Binder design against a RelE/StbE family toxin

The target is an mRNA interferase toxin of the RelE/StbE family, part of a type II toxin-antitoxin system from candidate bacterial phyla.

Target sequence: MQVSFSPQFIRLFRKLPSALQEEALEKIEVFKDASNHQQLKVHKLKGELKNCYSFSVNYQYRILFLYFDKRKTEAVLLTVGDHDVYRGQ

Starting minibinder, 66 residues: MKTLIEVMFDIGEMIMKGELTEEEAKKLAKKIAIERGDSPKYFESEEDFDEFFSIFFSAMYILANQ

This is the structural model for those sequences.
Amino acid sequence: MQVSFSPQFIRLFRKLPSALQEEALEKIEVFKDASNHQQLKVHKLKGELKNCYSFSVNYQYRILFLYFDKRKTEAVLLTVGDHDVYRGQ
Amino acid sequence: MKTLIEVMFDIGEMIMKGELTEEEAKKLAKKIAIERGDSPKYFESEEDFDEFFSIFFSAMYILANQ
């Protein structure tokens, strides 16, 4: 699948420590293959962000995204951050 | 030439700066997509189009105001 990065994602990514940047890039490459989505814990969020999805970078950080099409052939990365920021979703 | 998604990012930034409302943004994005003849893979009907843009611009707004 194809991946695009929002300007907000890029701004947040640039603020991450370099080790976490490298880990995030690795997981983004893994995410491009949909067969890996279960291991990345891809899931739909609830509440105010109910149409967004997330996948894990590690035990503490997640990337939030939207599918850009109904057939899930393209994803748009919106944010990267500590999972506590998303109110335990 | 910018893709549709890149155009939507530009419009989303205008919402975050207070330069457009979500409703204005949806109308502008739809107008641009129609004028450019953008691919139907993103929307199969006018309702799909409106739902897609509503989801996208709402997410941009919510995440900017965390």

The site on the target is a hydrophobic patch of strands and loops, including L49, L66, F68, V76 and L78, bordered by P7 and the charged E48, D69, K70 and E74. All structures are computed, and every binding outcome is a prediction from a modelled interface, not a measurement. Each mutant is made from, and compared with, the best design so far, called the reference.

1. Changing K to R at position 41 and L to N at position 63 renders the binder less potent in predicted binding. Binder L63 rests against target L49, L78 and T79, whereas N63 only grazes Q8. Binder position 41 loses a faint contact with target E74, and its neighbour Y42 loses a hydrogen bond there. Lost hydrophobic packing is a plausible cause, but neither edit is isolated.

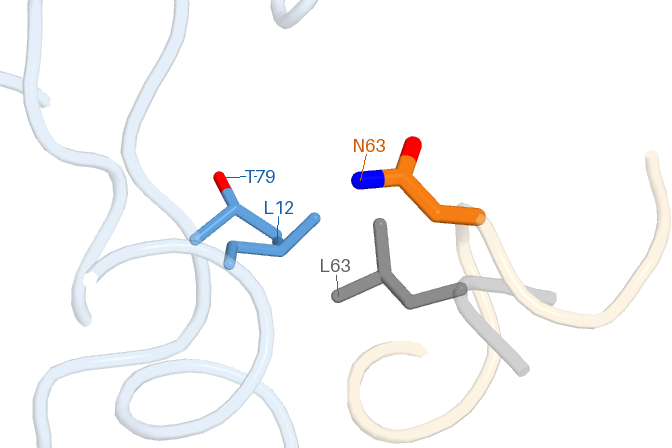
L to N at position 63 near target L12 and T79, with the old binder overlaid on the new pose (old side chain gray, new orange, target residues blue). Throughout, dashed lines are the polar contacts of just the one model drawn; the text follows the consensus of the predictions, so the two can differ.

2. Summary for L to W at position 63: a large predicted setback. The mutant cannot be placed reliably, so its contacts are unknown. The bulky indole may not fit where leucine meets target L49, L78 and T79.

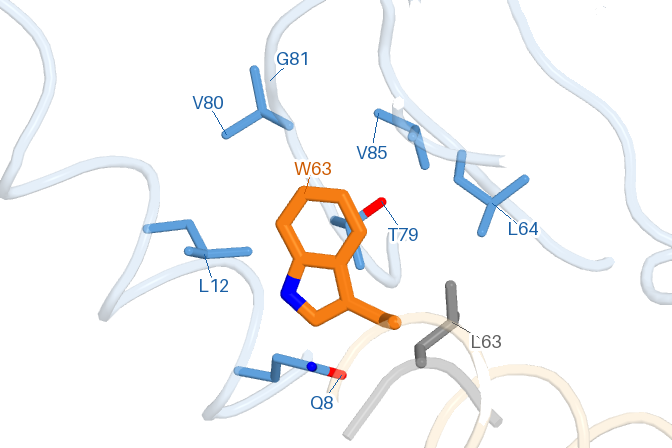
L to W at position 63, with target Q8, L64 and T79.

3. The binder bearing F to R at position 52 is predicted to stick far better than the reference. In helix 4, F52 lies against target F68, while R52 hydrogen bonds to the backbone of target Y67 and F68. Binder F43 and F56 now pack against F68, although I55 leaves target L66. Arginine seems to add polar anchoring while other rings take over the packing. This mutant becomes the reference.

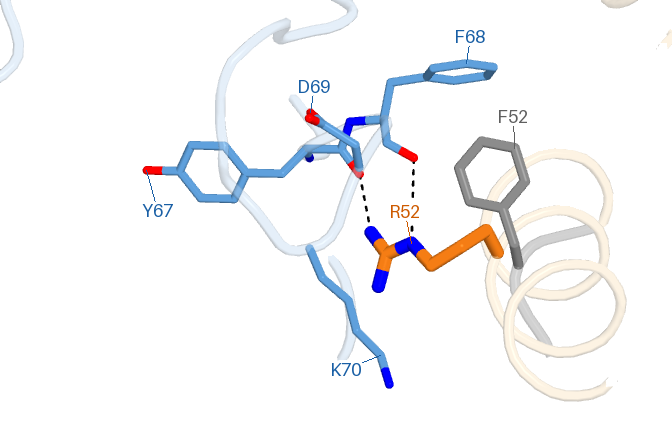
F to R at position 52, with target Y67, F68, D69 and K70.

4. Relative to the reference, Y to D at position 42 with R to F at position 52 makes a far poorer predicted binder. The backbone bonds of binder R52 disappear. In helix 3, Y42 gives up packing on target F68 and D69 and its hydrogen bond to E74. D42 forms a salt bridge with target R71 but sits near the negative D69. Undoing the arginine probably explains much of the loss, and repulsion may add to it.

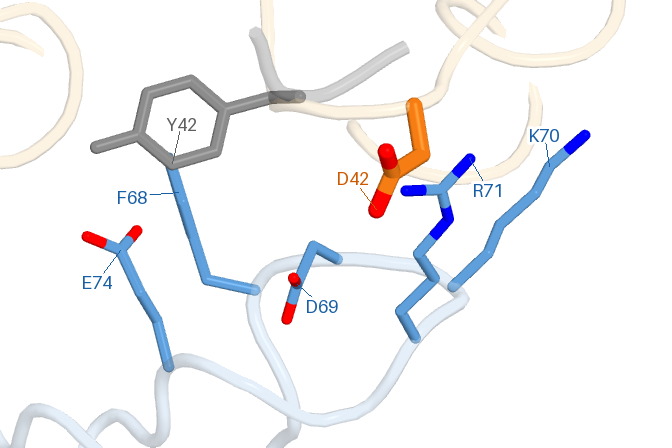
Y to D at position 42, with target F68, D69, R71 and E74.

5. What I to R at position 5 does, basically, is reduce predicted binding. In helix 1, I5 touches target S4, F68, E74 and V76. R5 gains a hydrogen bond to S4 and a salt bridge to E74 but leaves F68 and V76, and binder L4 and F43 also come off F68. The polar gains apparently do not repay the lost hydrophobic contact.

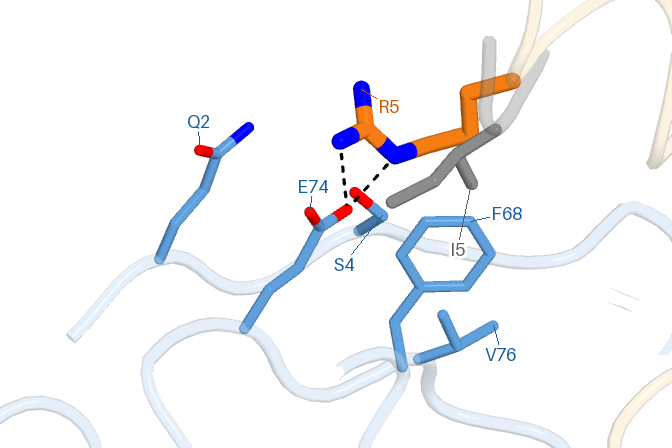
I to R at position 5, with target S4, F68, E74 and V76.

6. Changing G to F at position 12 and E to I at position 22 renders the binder more potent in predicted binding. These positions, in helices 1 and 2, make no lasting target contact before or after, so contacts do not explain the gain. Both edits enter the reference, and neither can be credited alone.

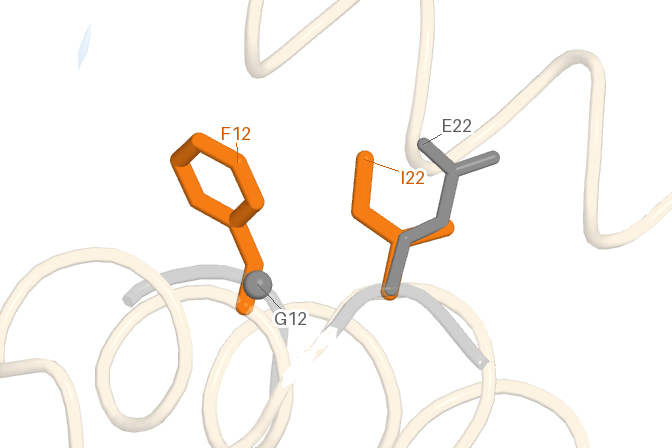
G to F at position 12 and E to I at position 22, with no target residue close enough to draw.

7. Summary for D to Y at position 48 with Q to V at position 66: a predicted setback. In helix 4, Y48 still touches target K70 but trades aspartate's salt bridge for a bond to the lysine's backbone. Binder E51 also loses its bridge to K70, and R52 its bond to target F68. At the binder's end, V66 drops faint contacts with target E48 and L49. Weaker charge pairing may contribute.

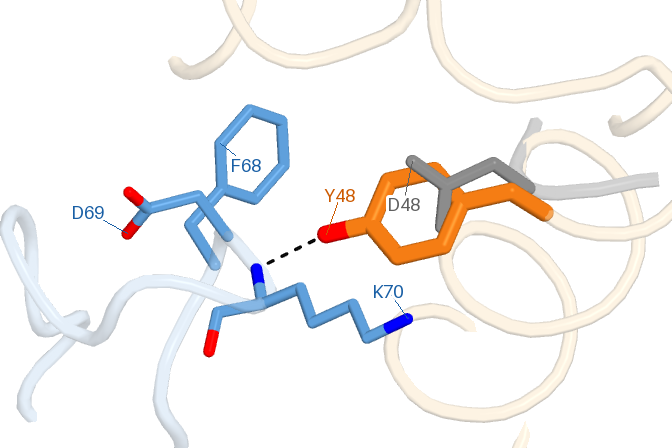
D to Y at position 48, with target F68, D69 and K70.

8. The binder bearing M to I at position 8 is expected to stick worse than the reference. Both side chains reach target F68 from helix 1. Binder I55 and F56 gain contact with target L66, while R52 loses its bond to F68. Branched isoleucine may fit less comfortably than flexible methionine, but the contacts give no clear cause.

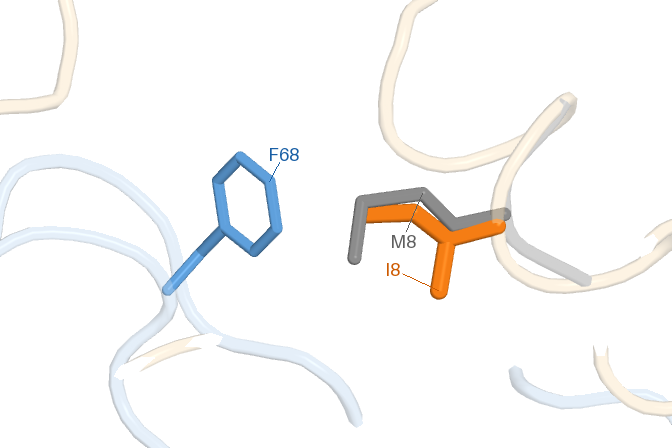
M to I at position 8, with target F68.

9. Relative to the reference, I to V at position 5 with M to S at position 8 makes a roughly equivalent predicted binder. V5 keeps only target F68, which S8 merely brushes. Binder R52 again loses its bond to F68, so that loss need not be costly. Smaller residues seem tolerated here as a pair, but the reference stays unchanged.

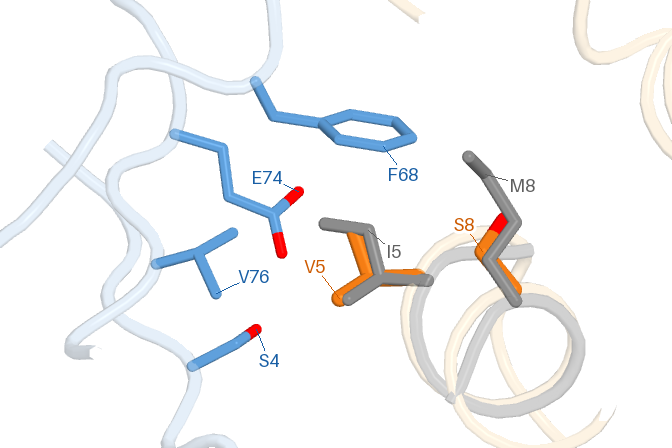
I to V at position 5 and M to S at position 8, with target S4, F68, E74 and V76.

10. What Y to D at position 42 does on its own is reduce predicted binding. Tyrosine's contacts with target F68 and E74 vanish, leaving aspartate against target D69, and binder E51 loses its salt bridge to target K70. Bringing like charges together is a likely penalty.

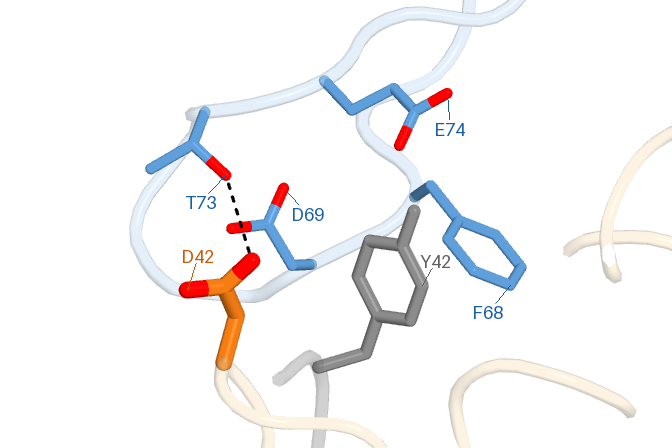
Y to D at position 42, with target F68, D69 and E74.

11. Changing F to M at position 9 and I to V at position 55 renders the binder far less potent in predicted binding. In helix 1, F9 spans target F5, S6, P7 and V76, while M9 keeps only S6 and P7. In helix 4, V55 touches target N51 as isoleucine does. The reduced coverage may matter, but the blame cannot be divided.

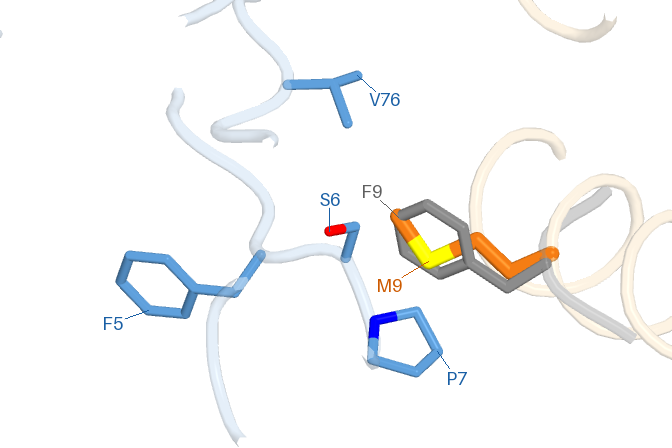
F to M at position 9, with target F5, S6, P7 and V76.

12. Summary for K to E at position 27: a neutral change in predicted binding. Neither residue engages the target from helix 2, which probably explains why charge reversal is tolerated. The edit is not kept.

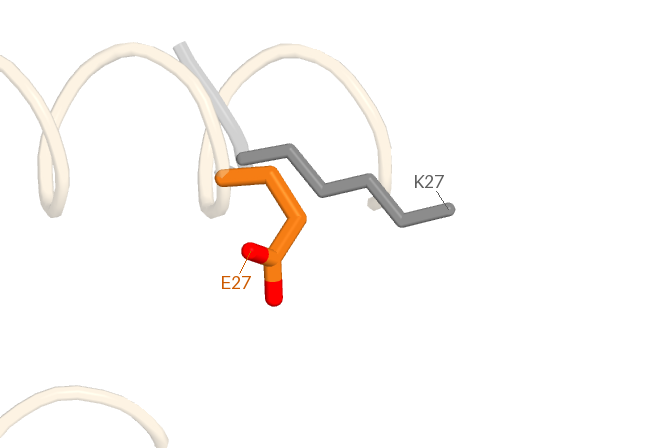
K to E at position 27, with no target residue close enough to draw.

13. The binder bearing S to A at position 39 is predicted to stick about as well as the reference. This helix 3 position has no stable target contact either way. Binder Y42 loses packing against target E74 at no evident cost, and the reference stands.

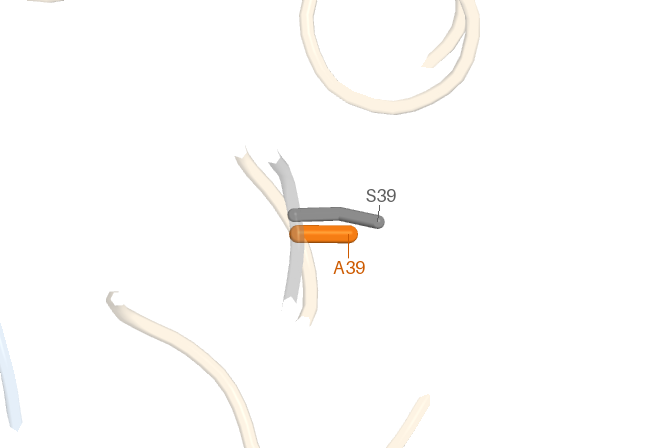
S to A at position 39, with no target residue close enough to draw.

14. Relative to the reference, F to M at position 49 makes a better predicted binder. Neither side chain holds a target contact from helix 4, so the contacts offer no explanation. A change in the binder's internal packing is one possibility. This mutant becomes the reference.

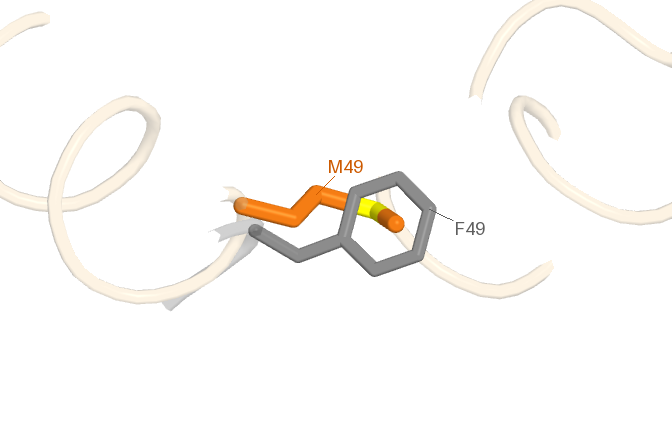
F to M at position 49, with no target residue close enough to draw.

15. What L to W at position 4 and F to W at position 9 do together is sharply reduce predicted binding. In helix 1, W4 retains leucine's contact with target F68, but W9 loses target F5 and V76, keeping S6 and P7. Binder L63 also loses a backbone hydrogen bond to target Q8. Either large ring, or both, may disturb how the helix sits.

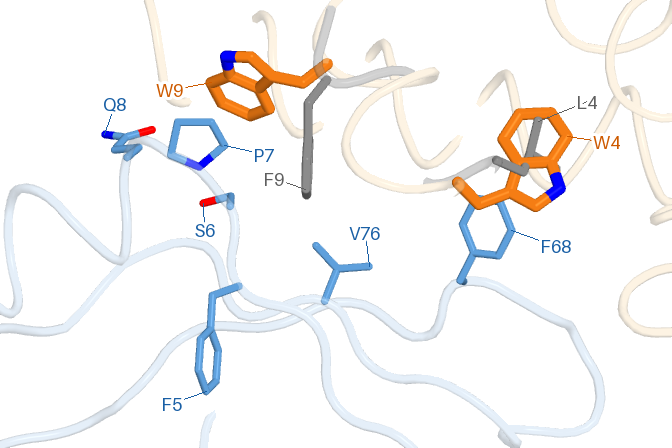
L to W at position 4 and F to W at position 9, with target F5, P7, F68 and V76.

16. Changing Y to L at position 42 renders the binder neither more nor less potent in predicted binding. Leucine keeps the packing on target F68 and D69 without the hydrogen bond to E74, and binder F53 gains contact with F68. Compared with aspartate, this suggests that uncharged packing matters more than the bond. The reference keeps tyrosine.

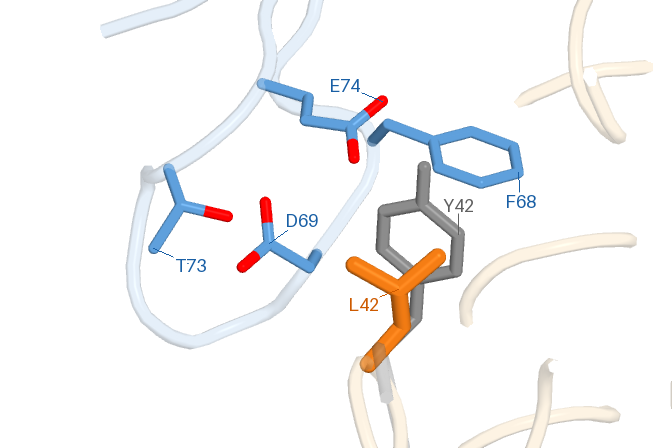
Y to L at position 42, with target F68, D69 and E74.

17. Summary for F to L at position 53: predicted to be neutral. From helix 4, F53 only skims target F68, and L53 makes no lasting contact, so there is presumably little to lose. The edit is not carried forward.

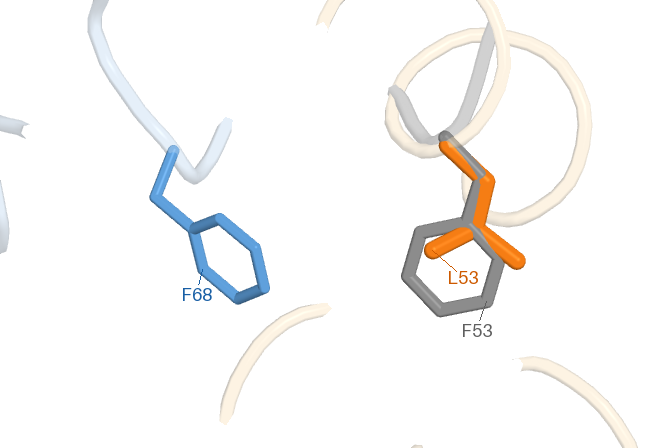
F to L at position 53, with target F68.

18. The binder bearing L to V at position 4 and F to L at position 43 is expected to stick worse than the reference. The shorter V4 now scarcely reaches target F68, while L43, in a binder loop, keeps that contact and binder F53 gains it. Smaller side chains may enclose the target ring less well, though neither edit is tested alone.

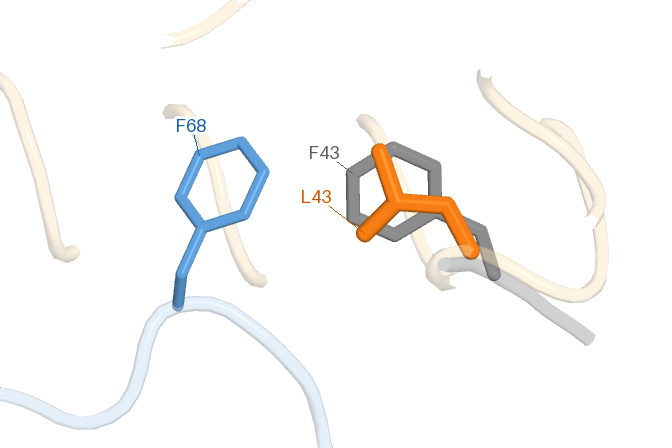
F to L at position 43, with target F68.

19. Relative to the reference, F to N at position 9 makes an equivalent predicted binder. Asparagine gives up target S6 and V76, keeps P7, and hydrogen bonds to the backbone of F5. That bond, absent with methionine or tryptophan, may offset the lost packing. The reference keeps phenylalanine.

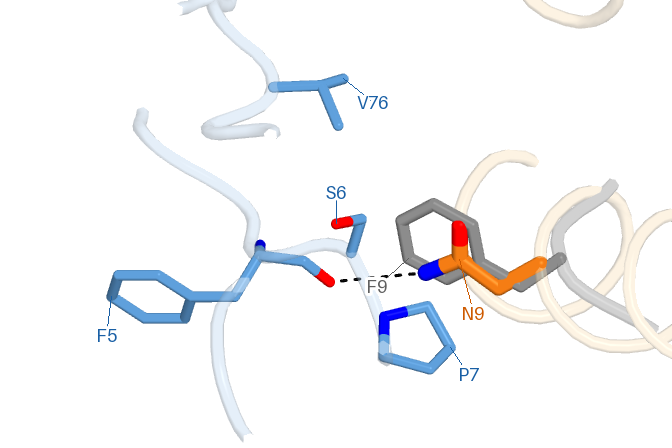
F to N at position 9, with target F5, S6, P7 and V76.

The best design is mutant 14, predicted to bind far better than the start, with a confidently modelled interface. It carries G to F at position 12, E to I at position 22, F to M at position 49 and F to R at position 52.

Final sequence: MKTLIEVMFDIFEMIMKGELTIEEAKKLAKKIAIERGDSPKYFESEEDMDERFSIFFSAMYILANQ

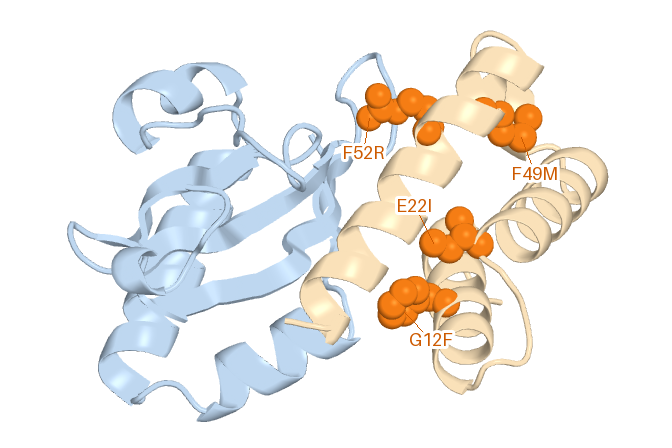
The final complex, with the target pale blue, the binder pale orange and side chains that differ from the start as orange spheres.

The predictions favor a binder that surrounds target F68 with hydrophobic side chains, here L4, I5, M8, Y42, F43 and F56, while R52 bonds to the target backbone at Y67. That arginine gives the largest predicted gain. Along helix 4, I55 meets target N51, I62 meets target E48 and L49, and leucine at position 63 suits the surface around target L64, L78 and T79. Binder position 42 accepts tyrosine or leucine, and position 9 accepts phenylalanine or a backbone-bonding asparagine. Binder M49 and the pair F12 and I22 are favored without steady target contact.

The predictions disfavor arginine at binder position 5, isoleucine at 8, aspartate at 42 and tryptophan at 63. With less certainty, because the edits come in pairs, they also argue against asparagine at 63, methionine or tryptophan at 9, shrinking 4 and 43 together, and giving up the salt bridge from binder D48 to target K70.